# Substitutions in a minibinder against a Planctomycetia phosphatase

A proline at the start of a helix marked the middle of the site, flanked by leucines and a loop bearing histidine and aspartate. The target was a dual specificity phosphatase catalytic domain-containing protein from Planctomycetia.

Target sequence: MIRDIFQNRLLISDAVSARDLKSIYDQDIAAVVDLAANEPPAVLGRDIIYCRFPLHDDESNTDEMLTAAIQCLRSLLQNNFRILVACSAGMSRSPTIAAAAISMMSGESLQDCLLSISSQVPHDVSPSLLESVVHICEKLGHDS

Starting minibinder: MSVEEEVRRFLRELDGEPVFSIERATQLLLLLVEAKRSGELSPEVRREAIRKLEEINRYNGGKYSMIPQMIEELKAKL

Modelled complex:
Amino acid sequence: MIRDIFQNRLLISDAVSARDLKSIYDQDIAAVVDLAANEPPAVLGRDIIYCRFPLHDDESNTDEMLTAAIQCLRSLLQNNFRILVACSAGMSRSPTIAAAAISMMSGESLQDCLLSISSQVPHDVSPSLLESVVHICEKLGHDS
Amino acid sequence: MSVEEEVRRFLRELDGEPVFSIERATQLLLLLVEAKRSGELSPEVRREAIRKLEEINRYNGGKYSMIPQMIEELKAKL
């Protein structure tokens, strides 16, 4: 199921919905950010931006991979694309990365962004992934 | 107010609540991650957080994997 989490501009789903071209076109989604290391890459239309960052739902992701995912999503938001961010179940990796990207774009705290998302969609966030993402957000804030 | 004091305050708020939602566990998770990054929580606060998370887990029927994961992380530091 595809769910809006930020001003009709950023949507979250599971891996099945992120691979359903009809749903993607019906929802006017211009970009898909696919975070599911444990799922095969999507096959989408030529006119859809597809960015895949194979994240694990734990502490094992490199700083570089997390940074790339967050910065990609932030850039797409800044350029007013309508974006679907997805992982396998849509309950941990995608809400966590989405919160980070919104935080980096808006200046709101990661905490407030994640709480806002968690009130809108089912979630079951990995603590060790969240800790890694908190570290990246602090690093990016210091470098800017 | 220190992050440990924030965790203590949050745990006291939960003691006064009749219903334990997953959103409250997420709020606690965010505080615990902040506490871990800024300094260690005392063993007393870690034990209290574990007890509260066990209550939240029972109330939710063990449905959310994040709660046992939070508990295991807290236990590893005792």

The binder's helices 2 and 4 met over that proline, Pro127. The binder had 78 residues, so all higher numbers belong to the target, and lower ones to the binder unless stated otherwise. Every structure, gain, loss and neutral result here was computed rather than measured.

1. I22L changed a helix 2 residue that rested on the target's His123. All told, the variant was predicted to bind about as well as the start, which remained the working design. Leu22 also lay against His123, suggesting that either isomer suited this spot.

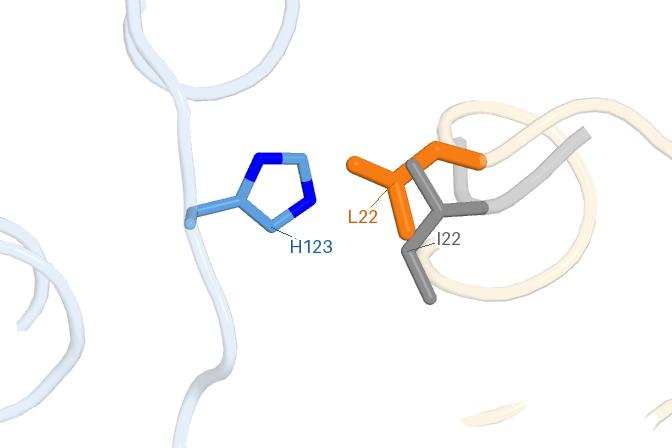
I22L beside His123, with the old side chain gray, the new one orange and target residues blue. Throughout, dashed lines are the polar contacts of just the one model drawn; some don't hold up in repeat predictions, and the text doesn't count them.

2. E23V replaced a glutamate that grazed Leu115 and Ser119. The mutant was expected to bind more avidly and became the working design. Val23 brushed the same residues, plus Ser118 and His123. These contacts were light, but a small nonpolar group probably suited the neighborhood of Leu115 better than a charge.

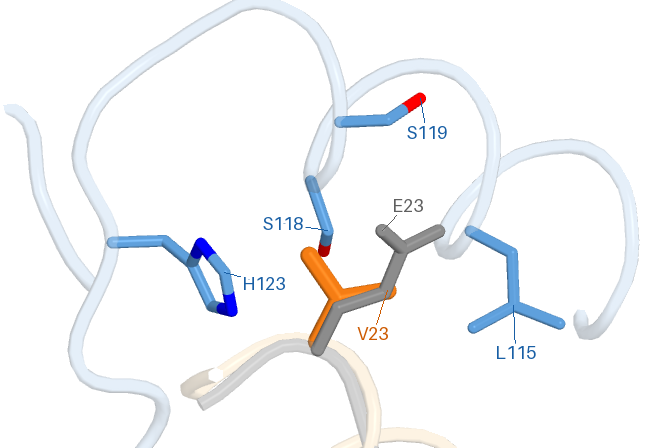
E23V with the target's Leu115, Ser118, Ser119 and His123.

3. This candidate combined L29F, Y64N, S65E and E73L. Leu29 had touched Pro127 and Leu130, Tyr64 and Ser65 had held Asp124, and Glu73 had sat near Glu131. The modelled complex was far looser than the working design's. Phe29 kept its partners and Leu73 reached Pro127 and Ser128, but Asn64 only skimmed the loop and Glu65 lost the hydrogen bonds to Asp124. Repulsion between those acids may have contributed.

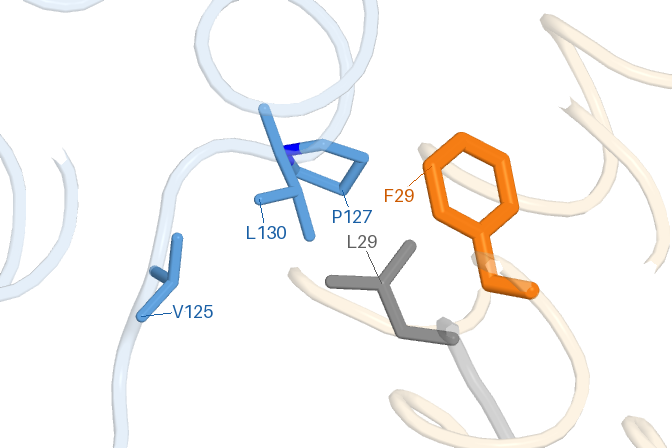
L29F with the target's Val125, Pro127 and Leu130.

4. I22V, L30D and E73D altered the isoleucine on His123, the leucine against Gln111, Leu115 and Leu130, and the glutamate near Glu131. Predicted affinity decreased sharply. The binder adopted another pose, with Val22 at the target's Glu39 and Ser88 and neither aspartate in steady contact. The cost of burying Asp30 among leucines was a plausible cause.

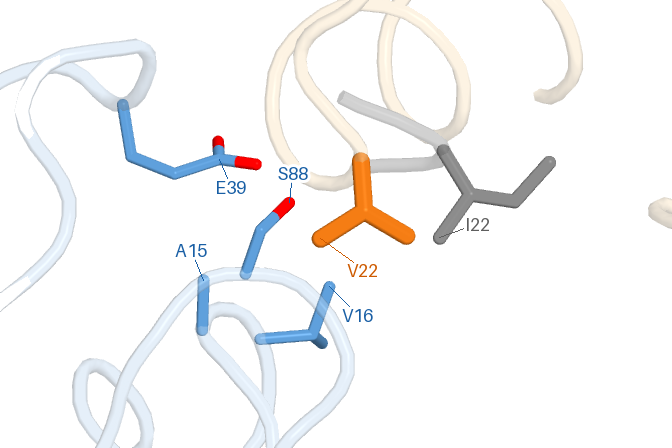
I22V with the target's Ala15, Val16, Glu39 and Ser88, the old binder superimposed on the new pose.

5. L29K, K36G, S65L and Q69I came together. Leu29 and Gln69 had bordered Pro127, Lys36 had formed a salt bridge with Glu131, and Ser65 had hydrogen-bonded to Asp124. Overall, the variant was computed to bind far more weakly. It could not be placed reliably, so a penalty for charge at position 29 remained a conjecture.

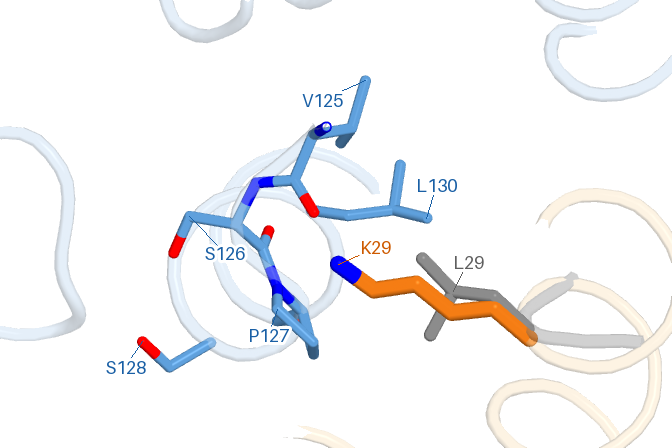
L29K laid onto the earlier pose, with the target's Val125, Pro127 and Leu130.

6. L29D, L30F, Y64L and S65R replaced the leucines on Leu130 and the tyrosine and serine on Asp124. The mutant was expected to bind far less avidly than the working design. No dependable arrangement emerged. Asp29 may have been a poor partner for nonpolar Pro127 and Leu130, though no substitution was isolated.

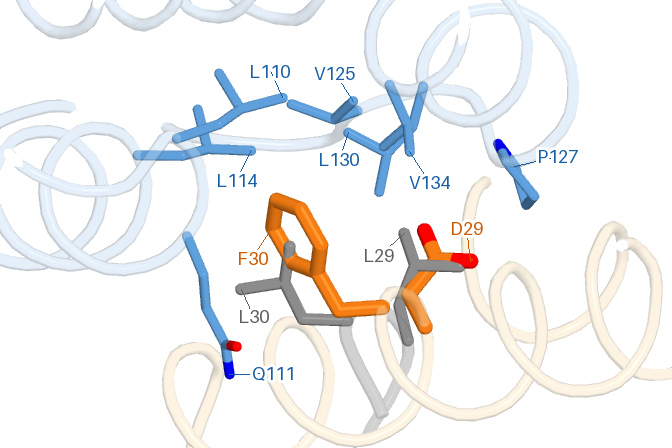
L30F and L29D with target residues including Leu114, Pro127 and Leu130.

7. M70L exchanged a helix 4 methionine that leaned on Pro127. The predicted complex was looser. Leu70 scarcely reached the proline, although Met66 gained contact with it and Val125. The shorter, branched side chain apparently lacked methionine's reach.

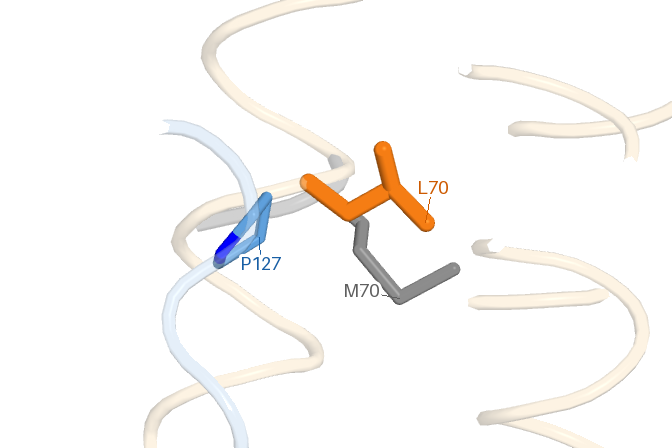
M70L beside the target's Pro127.

8. Q27E, L30F and E34L all fell in helix 2. Gln27 had touched Leu115, Leu30 had met Gln111, Leu115 and Leu130, and Glu34 had lacked a steady partner. Computed affinity increased, and all three were carried forward. Phe30 nestled among Leu110, Gln111, Leu114, Leu130 and Val134, while Glu27 stayed on Leu115 and Leu34 grazed Val134. The ring probably filled this hydrophobic pocket more fully, but the gain belonged to the set.

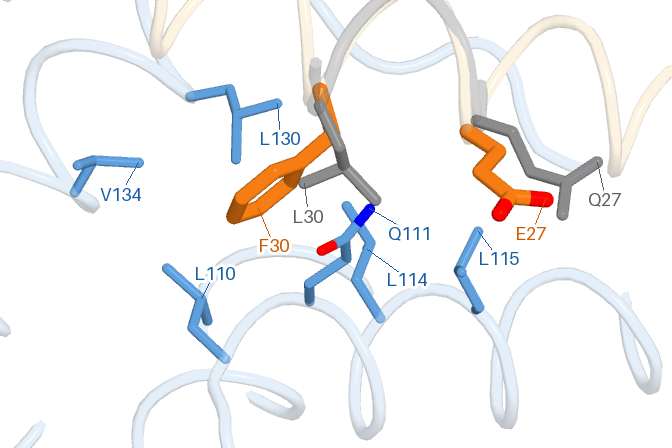
L30F and Q27E with the target's Leu110, Gln111, Leu114, Leu115, Leu130 and Val134.

9. This candidate carried F10L, L29I, S65K and E72A. Leu29 had rested on Pro127 and Ser65 had bonded to Asp124, while Phe10 and Glu72 had made no lasting target contact. All told, it was predicted to bind more strongly and became the working design. Ile29 stayed on Pro127, and Lys65 kept only the backbone hydrogen bond. Val23, Leu34 and Met66 settled against Ser118, Val134 and Pro127, respectively. Closer seating or a positive charge near Asp124 may have helped.

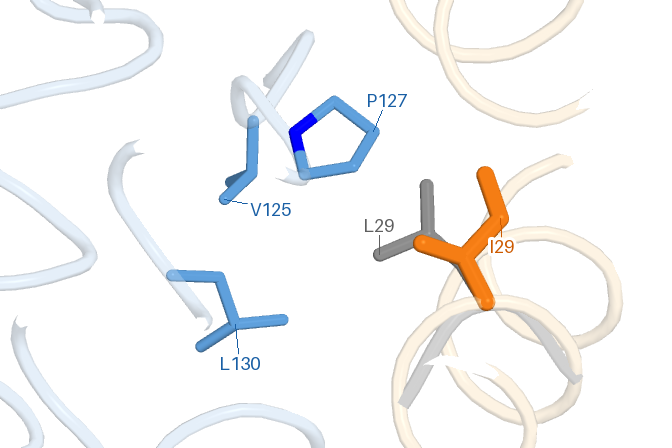
L29I with the target's Val125, Pro127 and Leu130.

10. I22P replaced an isoleucine that by then only brushed His123. The mutant was expected to bind much as the working design did and was not kept. Pro22 lay against His123 with a backbone hydrogen bond, perhaps offset by Met66 leaving Pro127.

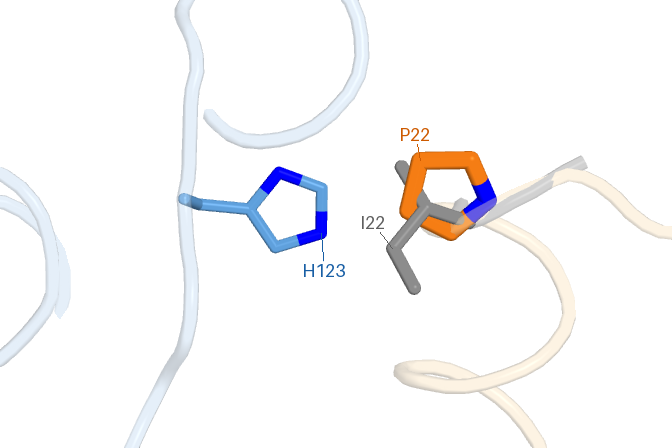
I22P beside the target's His123.

11. I29F enlarged a helix 2 residue resting on Pro127. The modelled complex was looser. Phe29 touched Val125, Pro127 and Leu130, but Leu34 lost Val134 and Met66 lost Pro127. The ring seemed to gain contacts at its neighbors' expense.

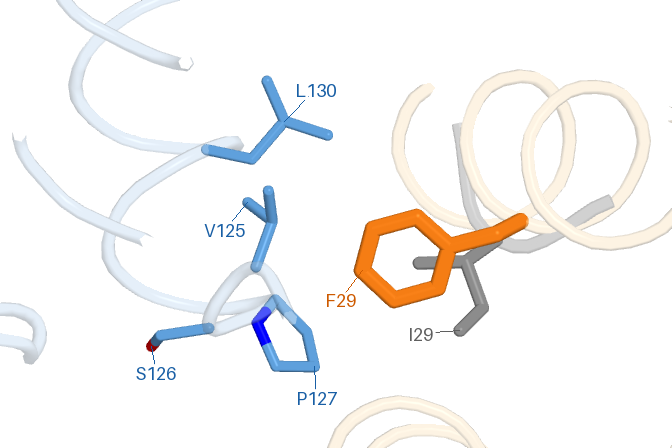
I29F with the target's Val125, Ser126, Pro127 and Leu130.

12. Q69E put a charge on a helix 4 residue touching Pro127. Predicted affinity was roughly maintained, and the working design kept Gln69. Glu69 made the same contact, which presumably depended on shape more than charge.

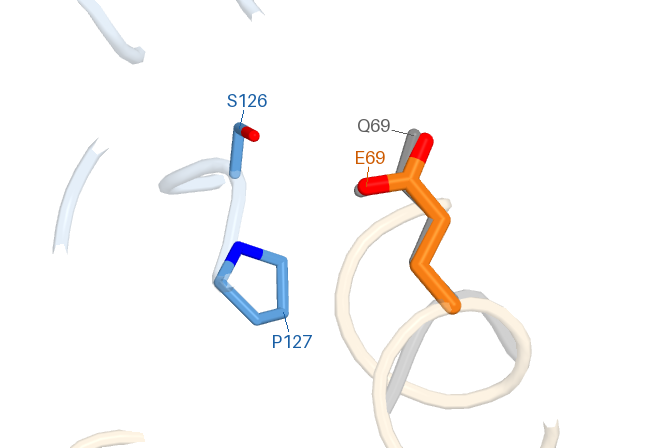
Q69E with the target's Ser126 and Pro127.

13. V33A, R37H, Q69M and E73D were combined. Val33 and Gln69 had touched Pro127, Arg37 had formed a salt bridge with Glu138, and Glu73 had hydrogen-bonded to the Ser128 backbone. Overall, the variant was computed to bind more weakly. Met69 added Ser126, but Ala33 left Pro127, His37 traded the salt bridge for a hydrogen bond, and Asp73 lost Ser128. The shortened side chains may have shared the cost.

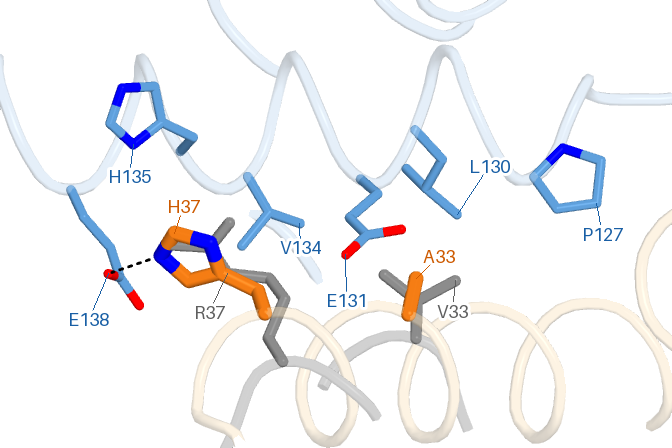
R37H and V33A with target residues including Pro127, Glu131, His135 and Glu138.

14. Y64F removed the hydroxyl from a loop tyrosine lying against Asp124. The mutant was expected to bind about as avidly as the working design and was not adopted. Phe64 preserved the contact, suggesting that the ring sufficed.

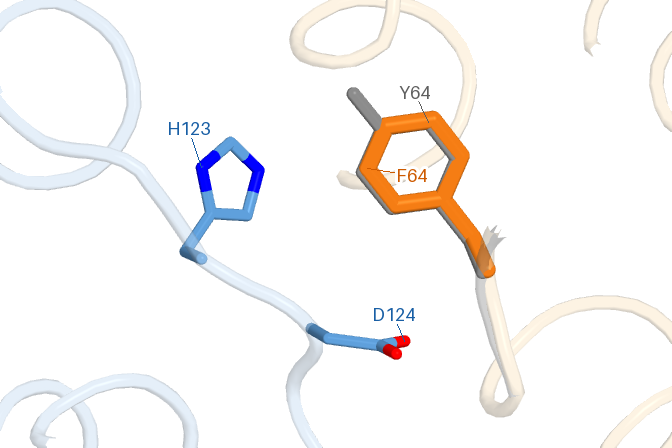
Y64F with the target's His123 and Asp124.

15. A35G changed a helix 2 alanine with no steady partner on the target. The predicted complex was far looser. Gly35 likewise had no partner, while Arg37 lost its packing against Glu131 and Val134. Contacts alone hardly explained so large a drop, but glycine may have destabilized the helix.

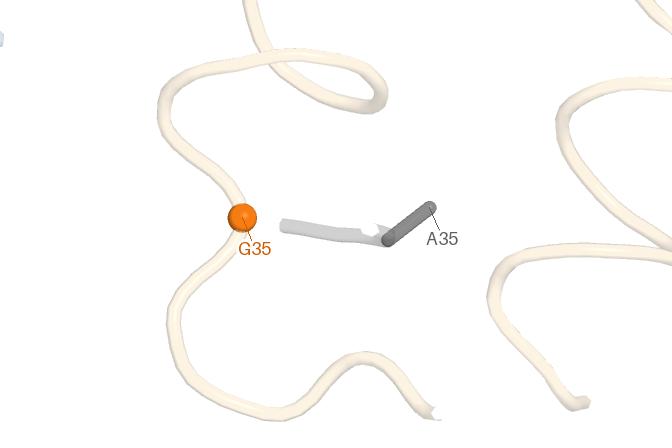
A35G, with the old binder superimposed on the new pose and no target residue near enough to draw.

16. V23Q, F30T, V33W and R37H ran along helix 2. Val23 had touched Ser118 and Ser119, Phe30 the leucine pocket, Val33 Pro127 and Glu131, and Arg37 the helix from Glu131 to Glu138. Computed affinity fell steeply. The binder's placement was too uncertain to assign contacts, though an underfilled pocket and crowding by Trp33 were possible causes.

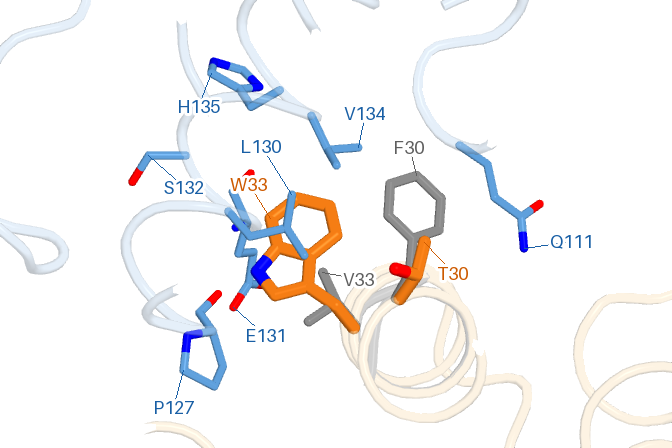
F30T and V33W laid onto the earlier pose, with the target's Gln111, Pro127, Leu130, Glu131 and Val134.

17. V23M, F30I, R37S and M66K altered the valine on Ser118 and Ser119, the pocket phenylalanine, the arginine paired with Glu138, and the methionine on Asp124, Val125 and Pro127. All told, the variant was predicted to bind more weakly. Met23 added Leu115 and Lys66 bonded to His123, but Ile30 missed Leu110, Leu130 and Val134, and Ser37 made no salt bridge. Those losses probably outweighed the additions.

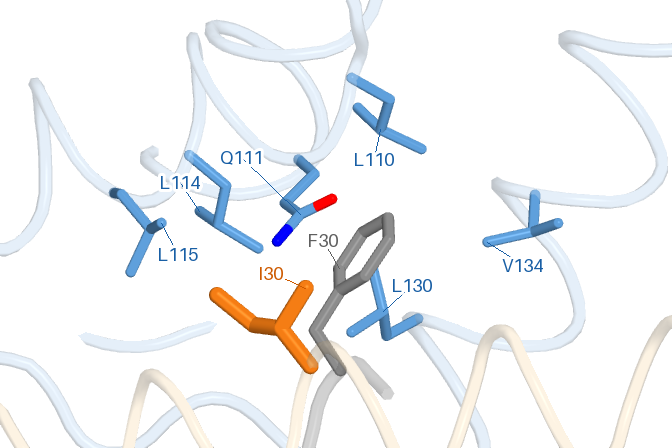
F30I with the target's Leu110, Gln111, Leu114, Leu115, Leu130 and Val134.

Candidate 9 was the best design overall, carrying F10L, E23V, Q27E, L29I, L30F, E34L, S65K and E72A. It was predicted to bind far better than the start, through a confidently modelled interface.

Final sequence: MSVEEEVRRLLRELDGEPVFSIVRATELIFLLVLAKRSGELSPEVRREAIRKLEEINRYNGGKYKMIPQMIAELKAKL

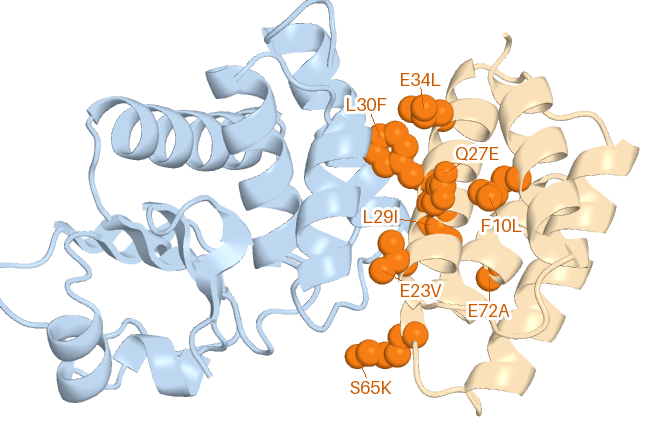
The final complex, with the target pale blue, the binder pale orange and side chains that differ from the start as orange spheres.

The predictions favored a nonpolar face on binder helix 2: valine at 23 by Ser118 and Ser119, phenylalanine at 30 in the leucine pocket, and medium aliphatic residues at 29, 33 and 34 against Pro127 and Val134. Lys36 and Arg37 complemented the target's Glu131 and Glu138. The favored designs held Asp124 with an aromatic ring at 64 and backbone hydrogen bonds at 65 and 66, and reached Pro127 with methionine at 70. Several of these preferences rested on grouped substitutions, while positions 22 and 69 tolerated the single changes tried.

The predictions disfavored phenylalanine at 29, leucine at 70 and glycine at 35, even though that position lay outside the interface. Less certainly, they argued against charge at 29 or 30, an acid at 65, and shorter side chains at 30 and 37.